A phenylalanine near the C-terminus stands out in the helical binding site of the target, a cytoplasmic protein from Actinomycetes (possibly one domain of it). The site mixes such nonpolar side chains with polar and charged ones.

Target sequence: MEIPETDIDSVKKRLARAQGQLGGIIRMLDEGRQCTDVLTQMAAAQSAINRAAFSLIASGIANCTQDEAGEQDLAKLEKAFLALS

Starting minibinder: SLESVIKEVEKLVSEFGAKFGIKHVDDRFEIVLKYLAKHGKKLSPEQMKKMLKLVKKYKKEFKRRAKGANPESRREFMKLAFKFVVELFKVV

Predicted starting complex, target first:
């Protein structure tokens, strides 16, 4: 399964955003911020990671349906899709 | 238009995802369906007809599954939703 470079770059940008959010969360803990504030930011970081994953899955589905690649690749994407639910 | 079909699909998946207790189902499908809308070309009348037929088919399937739904049906709903999305991609 081959993913276009433009899709890879888009996923990497989403992951870079999530990476920054995680760094911010660590700083909040160092500063002794309220637990509920930290948990709220963790939920946002989780959402960003999930969005990156679904972008990658979308690109994978497009590739598998365009190239008529084997059902095995679609099954792997389905497994990932379910695991992130 | 493709965008209006995609909004109808998002609404459908969100409605039945909620019935199965699935968190953030709209976020998951929003990303995938926006990818479809972005990379889908303008649909021919024949492609639009196929899209609408798929929407009707899967609405019926989701309703059928919801009648017998229990907590264990969550995984089966997600499998059906994934299949729906794959079929949408095949039309474009």
């Amino acid at each position: 399964m081959e993913i276009p470079e433009t899709d890879i770059d888009s996923v990497k940008k989403r992951l870079a955003r999530a990476q920054g959010q995680l760094g911010g969360i660590i700083r909040m803990l160092d500063e002794g911020r309220q637990c509920t504030d930290v948990l709220t930011q963790m939920a946002a970081a989780q959402s960003a990671i999930n969005r990156a994953a679904f972008s990658l899955i979308a690109s994978g589905i497009a590739n598998c349906t365009q190239d008529e690649a084997g059902e095995q690749d679609l099954a792997k994407l389905e497994k990932a899709f379910l695991a992130l639910s | 238009s493709l965008e209006s079909v995609i909004k109808e699909v998002e609404k459908l998946v969100s409605e039945f995802g909620a019935k199965f207790g699935i968190k953030h189902v709209d976020d998951r499908f929003e990303i995938v369906l926006k990818y479809l809308a972005k990379h889908g070309k303008k649909l021919s009348p024949e492609q639009m007809k196929k899209m609408l037929k798929l929407v009707k088919k899967y609405k019926k399937e989701f309703k059928r599954r919801a009648k017998g739904a229990n907590p264990e049906s969550r995984r089966e709903f997600m499998k059906l939703a994934f299949k729906f999305v794959v079929e949408l991609f095949k039309v474009v």

The 92-residue binder meets the site, including that phenylalanine, Phe81, with helices 2 and 4. Each round alters the best design so far, called the template, and is compared with it. All structures and shifts in binding described here are computed, not measured.

## Round 1: D27N/V32A/M78N

In the template, binder Asp27 forms a salt bridge with target Arg51, while Val32 and Met78 rest against target Ala58 and Phe81, respectively. With the three changes, predicted binding is weaker, and the template stays. The variant cannot be placed reliably. Lost charge pairing and reduced nonpolar contact are both plausible causes.

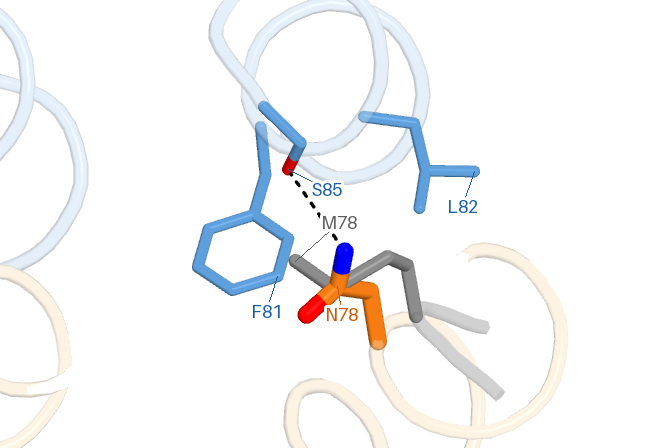
M78N is shown with the old side chain in gray, the new one in orange, and target Phe81, Leu82 and Ser85 in blue. Here and below, any dashes link polar atoms that lie close in one sampled model; the description keeps to bonds found in a majority of the models.

## Round 2: Y35D/F82Y/F89R

Binder Tyr35 hydrogen-bonds to target Asp7 and covers Ala58, Ser59 and Ala62. Binder Phe82 sits among target Ile61, Leu77, Glu78 and Phe81, and binder Phe89 meets target Ile61, Ala62 and Thr65. The set is predicted to be deleterious and is dropped. No dependable model of the complex emerges, perhaps because polar or charged groups would face largely nonpolar surface.

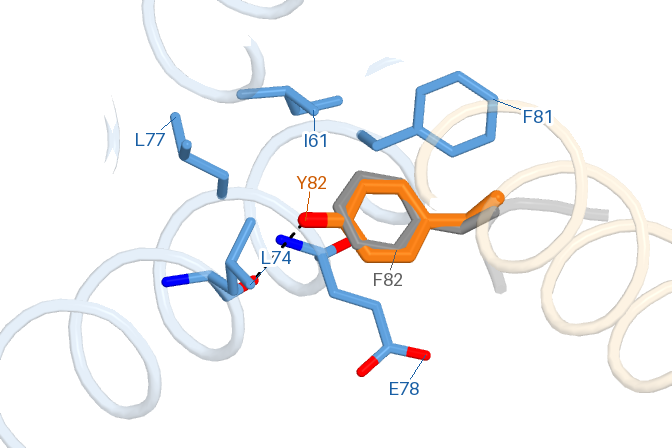
F82Y is shown with target Ile61, Leu74, Leu77, Glu78 and Phe81.

## Round 3: K23D/F29Y

On binder helix 2, Lys23 has no lasting target contact, and Phe29 touches target Phe81. Predicted affinity is about the same, so the template stands. Tyr29 keeps the contact, suggesting that there is room for its hydroxyl.

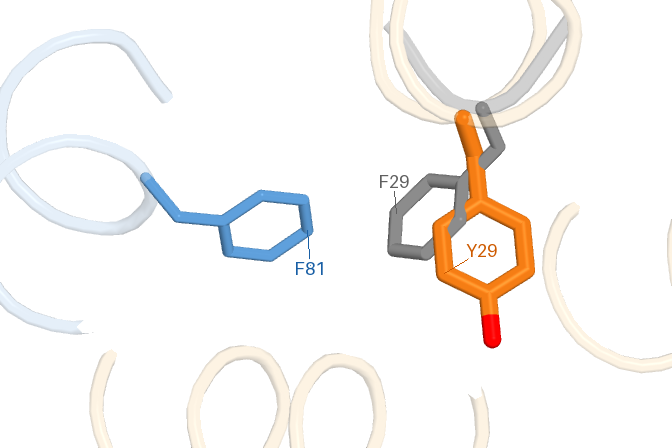
F29Y appears beside target Phe81.

## Round 4: Y35E

Glutamate replaces the binder tyrosine that hydrogen-bonds to target Asp7. The change is predicted to be neutral and is not adopted. Glu35 touches target Ala58 and Ser59 but brings a like charge near Asp7. Binder His39 gains contact with target Ala62, while binder Ile31 loses target Phe54. Gains and losses may cancel, and the tyrosine seems dispensable.

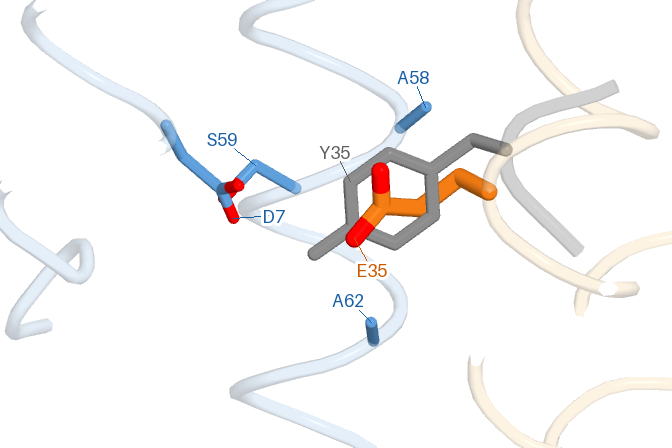
Y35E is shown with target Asp7, Ala58, Ser59 and Ala62.

## Round 5: E8K/Y35R

The same tyrosine, beside target Asp7, now becomes arginine, and Glu8, on binder helix 1 without a target partner, becomes lysine. Predicted binding is stronger, and this variant becomes the template. Arg35 forms a salt bridge with Asp7 and touches target Ala58. Charge pairing is the likely reason, although Lys8, still outside the interface, may contribute.

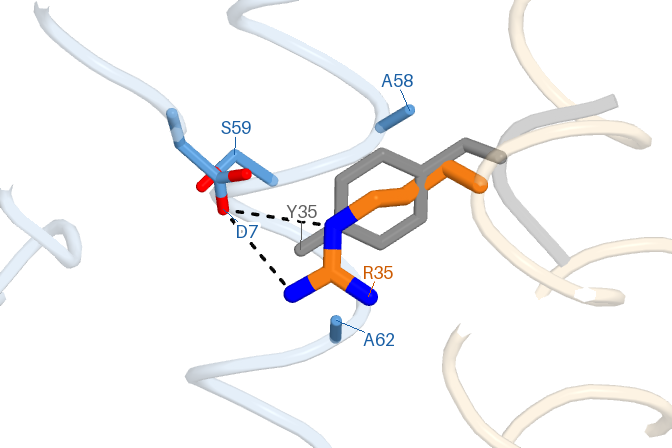
Y35R is shown with target Asp7, Ala58, Ser59 and Ala62.

## Round 6: F29I

Binder Phe29, which leans on target Phe81, becomes isoleucine. Predicted affinity is higher, and the change is kept. Ile29 makes no persistent target contact in this model, so the contacts do not explain the gain.

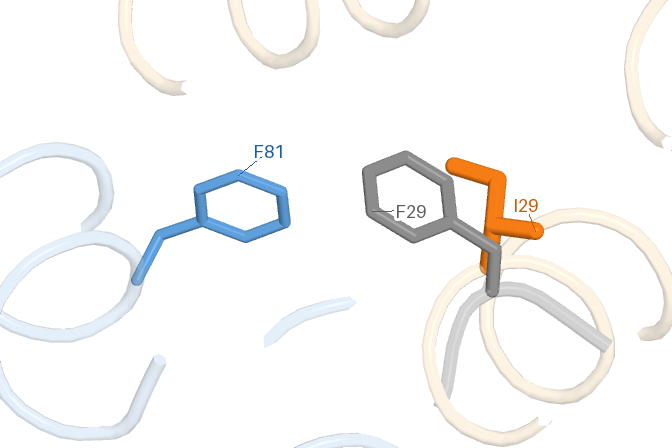
F29I appears with target Phe81.

## Round 7: F82M/V85A

On binder helix 4, Phe82 lies among target Ile61, Leu77, Glu78 and Phe81, while Val85 only grazes Ile61. Predicted binding is much weaker, and both changes are discarded. The variant has no well-defined bound position. Flexible methionine may substitute poorly for a flat ring, though the smaller Ala85 could also matter.

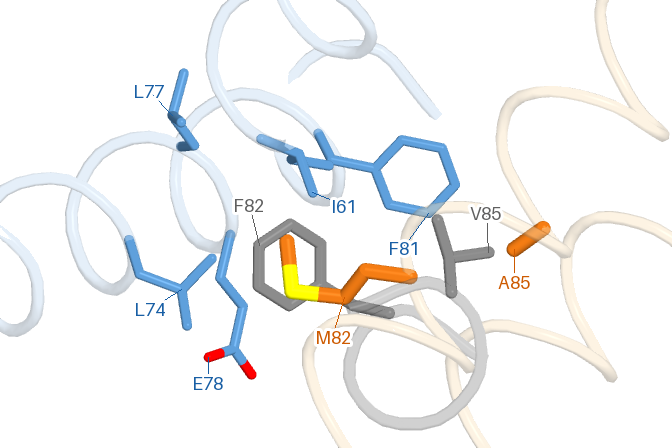
F82M/V85A is shown with target Ile61, Leu77, Glu78 and Phe81.

## Round 8: D27N/V32T/F82Y

These changes conserve approximate shape at three binder positions: Asp27, paired with target Arg51; Val32, against target Ala58; and Phe82, between target Ile61 and Phe81. Together they are predicted to be strongly deleterious, and the template is retained. The new contacts cannot be assigned with confidence. Removing a charge while adding hydroxyls at two nonpolar contacts is probably costly, since burying a hydroxyl strips away its water.

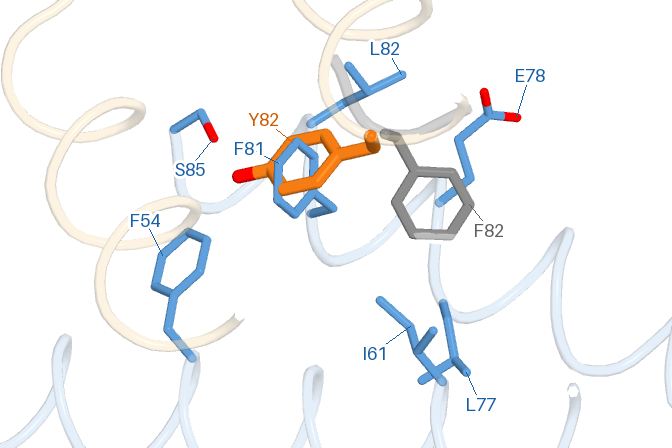
F82Y is overlaid on the template's pose, with target Ile61, Leu77, Glu78 and Phe81.

## Round 9: F82V

Binder Phe82, in contact with target Ile61, Leu77, Glu78 and Phe81, is changed alone. Predicted affinity is far lower, so phenylalanine stays. Val82 touches target Glu78, Phe81 and Leu82 but misses Ile61 and Leu77. Binder Phe89 and Lys90 also lose target Thr65, although binder His39 and Val86 gain contacts. Valine appears too short to fill the ring's space.

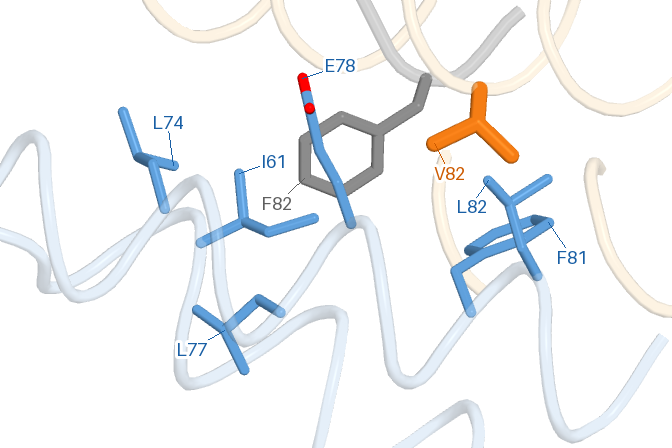
F82V is shown with target Ile61, Leu77, Glu78, Phe81 and Leu82.

## Round 10: I22L/R28Q/M78K

Binder Arg28 lies against target Phe54 and Ser85 and hydrogen-bonds to the Leu84 backbone. Binder Met78 touches target Phe81 and Ser85, while Ile22 occupies a binder loop outside the interface. The combination is predicted to be beneficial and enters the template.

Gln28 keeps the arginine's contacts and adds a hydrogen bond to target Asn50. Lys78 meets target Leu82 and Ser85, hydrogen-bonding to the latter's backbone, and Leu22 remains unengaged. Either new hydrogen bond could account for the gain.

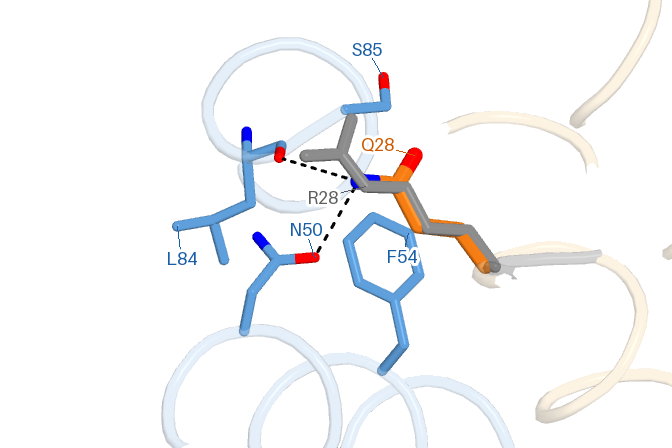
R28Q is shown with target Asn50, Phe54, Leu84 and Ser85.

## Round 11: G17A/R35K/H39I

In this template, Arg35 pairs with target Asp7 and touches Ala58 and Ala62, whereas binder Gly17 and His39 lack stable target contacts. Predicted binding is stronger, and all three changes carry forward. Lys35 preserves the salt bridge and both alanine contacts, and Ile39 settles against Ala62. That added nonpolar contact may help, as may Ala17, which stays off the target but could stabilize helix 1.

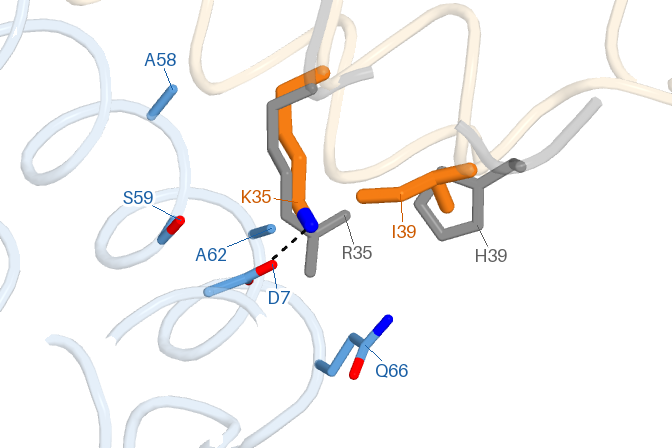
R35K/H39I is shown with target Asp7, Ala58, Ser59, Ala62 and Gln66.

## Round 12: K78N/F82N

Asparagine replaces both binder Lys78, which contacts target Leu82 and the Ser85 backbone, and binder Phe82, in the patch around target Phe81. Predicted affinity is much lower, and neither change is kept. The bound arrangement is uncertain, but short polar side chains probably reproduce neither the lysine's reach nor the ring's packing.

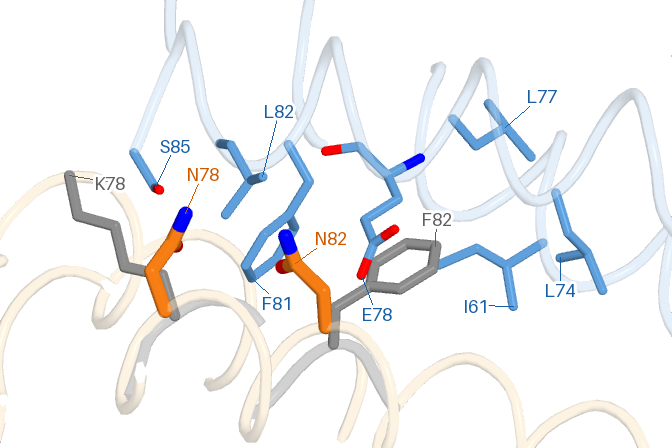
K78N/F82N is overlaid on the template's pose, with target Ile61, Leu77, Phe81, Leu82 and Ser85.

## Round 13: K42T

Lys42 lies in a binder loop with no regular target partner. Predicted binding is essentially unchanged, and lysine stays. Thr42 is equally unengaged, which probably explains the result.

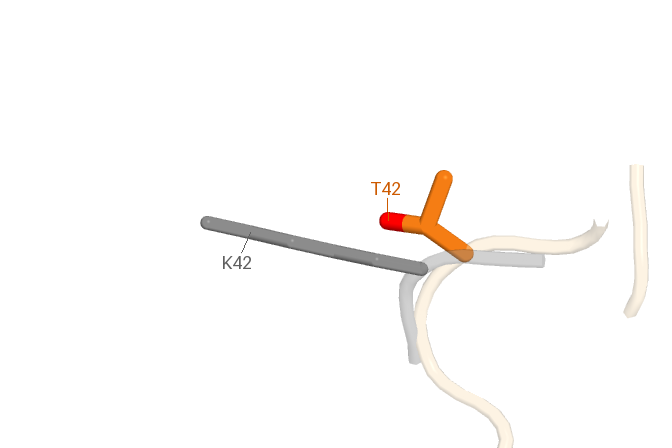
K42T is shown, with no target residue near enough to draw.

## Round 14: D27W/Q28V/F89V

Binder Asp27 pairs with target Arg51, and binder Gln28 hydrogen-bonds to target Asn50 while touching Phe54 and Ser85. Binder Phe89 spans target Ile61, Ala62 and Thr65. Replacing all three is predicted to be highly deleterious, so the template holds.

The binder shifts on the target: Trp27 lies against Asn50 and Arg51, Val28 against Phe54 and Phe81, and Val89 against Ala62 alone. Binder His24 gains contacts, while binder Ile29, Ile31 and Lys35 lose some. Lost polar pairing and reduced bulk at position 89 may both contribute.

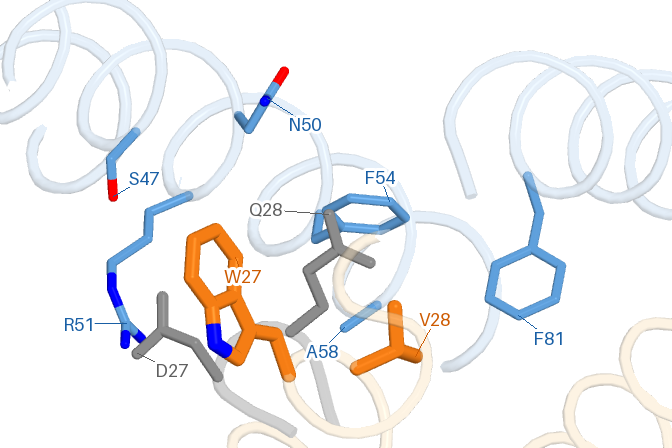
D27W/Q28V is shown with the template laid onto the new pose, beside target Asn50, Arg51, Phe54 and Phe81.

## Round 15: F82D/K90R

Binder Phe82 occupies the patch around target Ile61 and Phe81, and binder Lys90 touches target Thr65. Predicted binding is far weaker, and the pair is rejected. No trustworthy placement is found. Burying aspartate among nonpolar residues near target Glu78 seems a likelier cause than exchanging one basic residue for another, but the two are not separated.

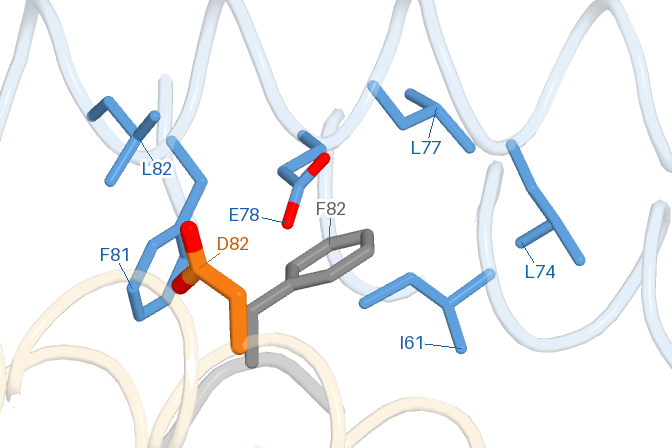
F82D is overlaid on the template's pose, with target Ile61, Leu77, Glu78 and Phe81.

## Round 16: K35I/F82L/V86M

Binder Lys35 pairs with target Asp7, binder Phe82 sits between target Ile61 and Phe81, and binder Val86 touches target Leu74. The variant has much lower predicted affinity and is set aside. Its contacts remain unresolved. Isoleucine cannot form the salt bridge, and leucine and methionine, though nonpolar, may fit less well.

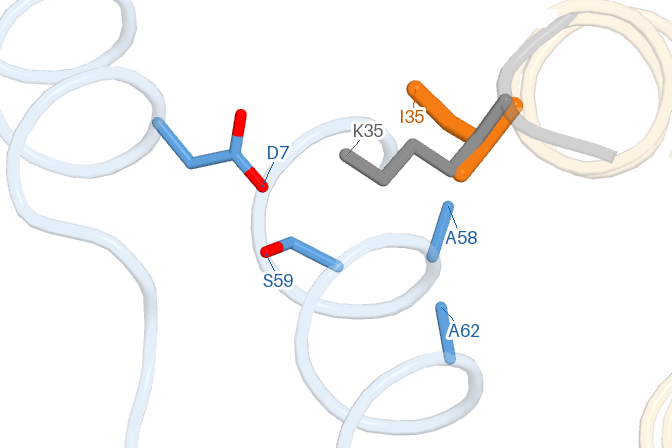
K35I is shown with target Asp7, Ala58, Ser59 and Ala62.

## Round 17: S4A/D26A/G40A

Alanine replaces binder Ser4 in helix 1, Asp26 in helix 2 and Gly40 in a loop, none of which consistently touches the target. The changes are predicted to be beneficial and join the template. The alanines also stay outside the interface, and binder Lys34 now approaches the like charge of target Arg51, so contacts offer no explanation. Alanine's preference for helices may steady the fold.

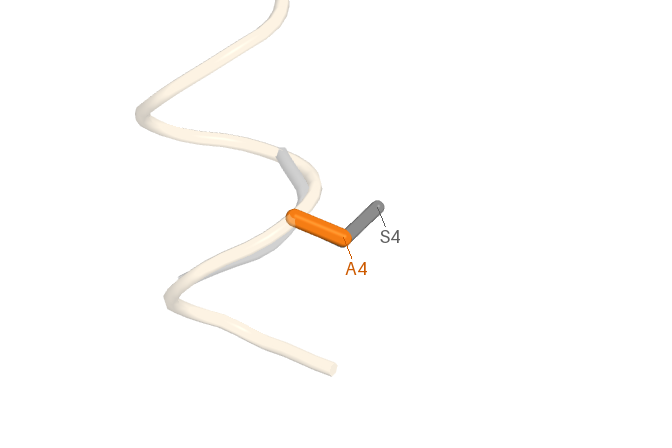
S4A is shown, with no target residue close enough to include.

## Round 18: Q28I/K35H

Binder Gln28 supplies the hydrogen bond to target Asn50, and binder Lys35 the salt bridge to target Asp7. Predicted binding is weaker, leaving the template as it is. Ile28 touches target Phe54, Phe81 and Ser85, and His35 touches target Ala58 and Ser59. Both polar links disappear, and packing apparently does not compensate.

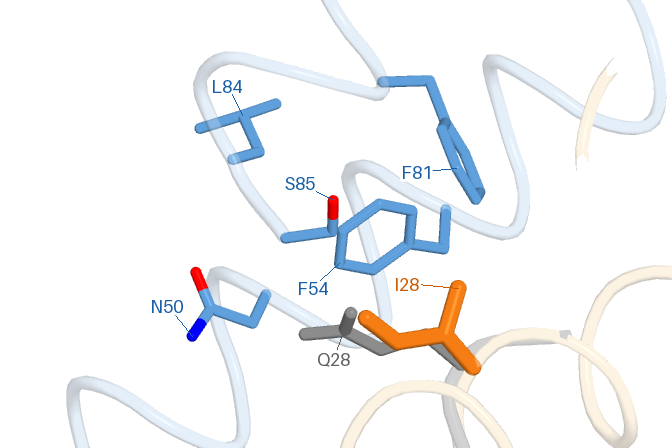
Q28I is shown with target Asn50, Phe54, Phe81, Leu84 and Ser85.

## The resulting design

The best design comes from round 17, and its predicted binding is far stronger than that of the start. It carries S4A/E8K/G17A/I22L/D26A/R28Q/F29I/Y35K/H39I/G40A/M78K.

Final sequence: SLEAVIKKVEKLVSEFAAKFGLKHVADQIEIVLKKLAKIAKKLSPEQMKKMLKLVKKYKKEFKRRAKGANPESRREFKKLAFKFVVELFKVV

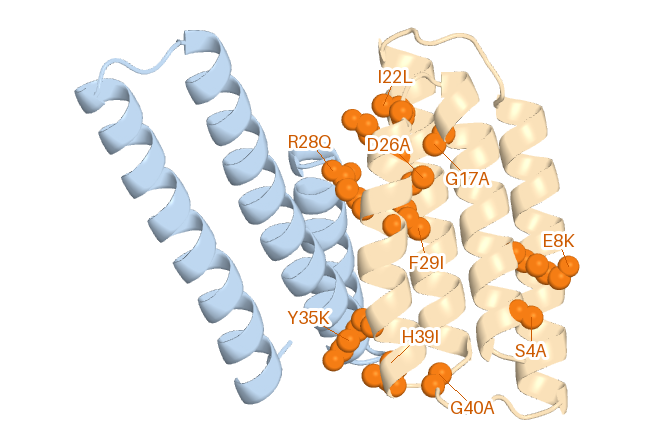
The whole complex shows the target in pale blue and the binder in pale orange, with side chains that differ from the start as orange spheres.

## What the target wants

Above all, the predictions favor phenylalanine at binder position 82, against target Ile61, Leu77, Glu78 and Phe81. Every variant lacking it has lower predicted affinity, although only valine is tested alone. Binder Val86 and Phe89 extend this nonpolar face over target Leu74, Ile61 and Ala62. From helix 2, Ile31, Val32 and Ile39 cover target Phe54, Ala58 and Ala62. Isoleucine is preferred to phenylalanine at binder position 29, and it touches target Phe81 in the final model.

Around this core, the predictions favor polar side chains that reach a partner: glutamine at 28 for target Asn50, lysine or arginine at 35 for target Asp7, and lysine at 78 for the target's Ser85 backbone. Each arrives alongside other changes, so its share is inferred. Binder Lys90 also pairs with target Glu71 in the final model, and alanines outside the interface may support the fold.

The changes to avoid, by these predictions, are those that shrink the core side chains, make them polar, or trade the surrounding hydrogen bonds and salt bridges for packing alone.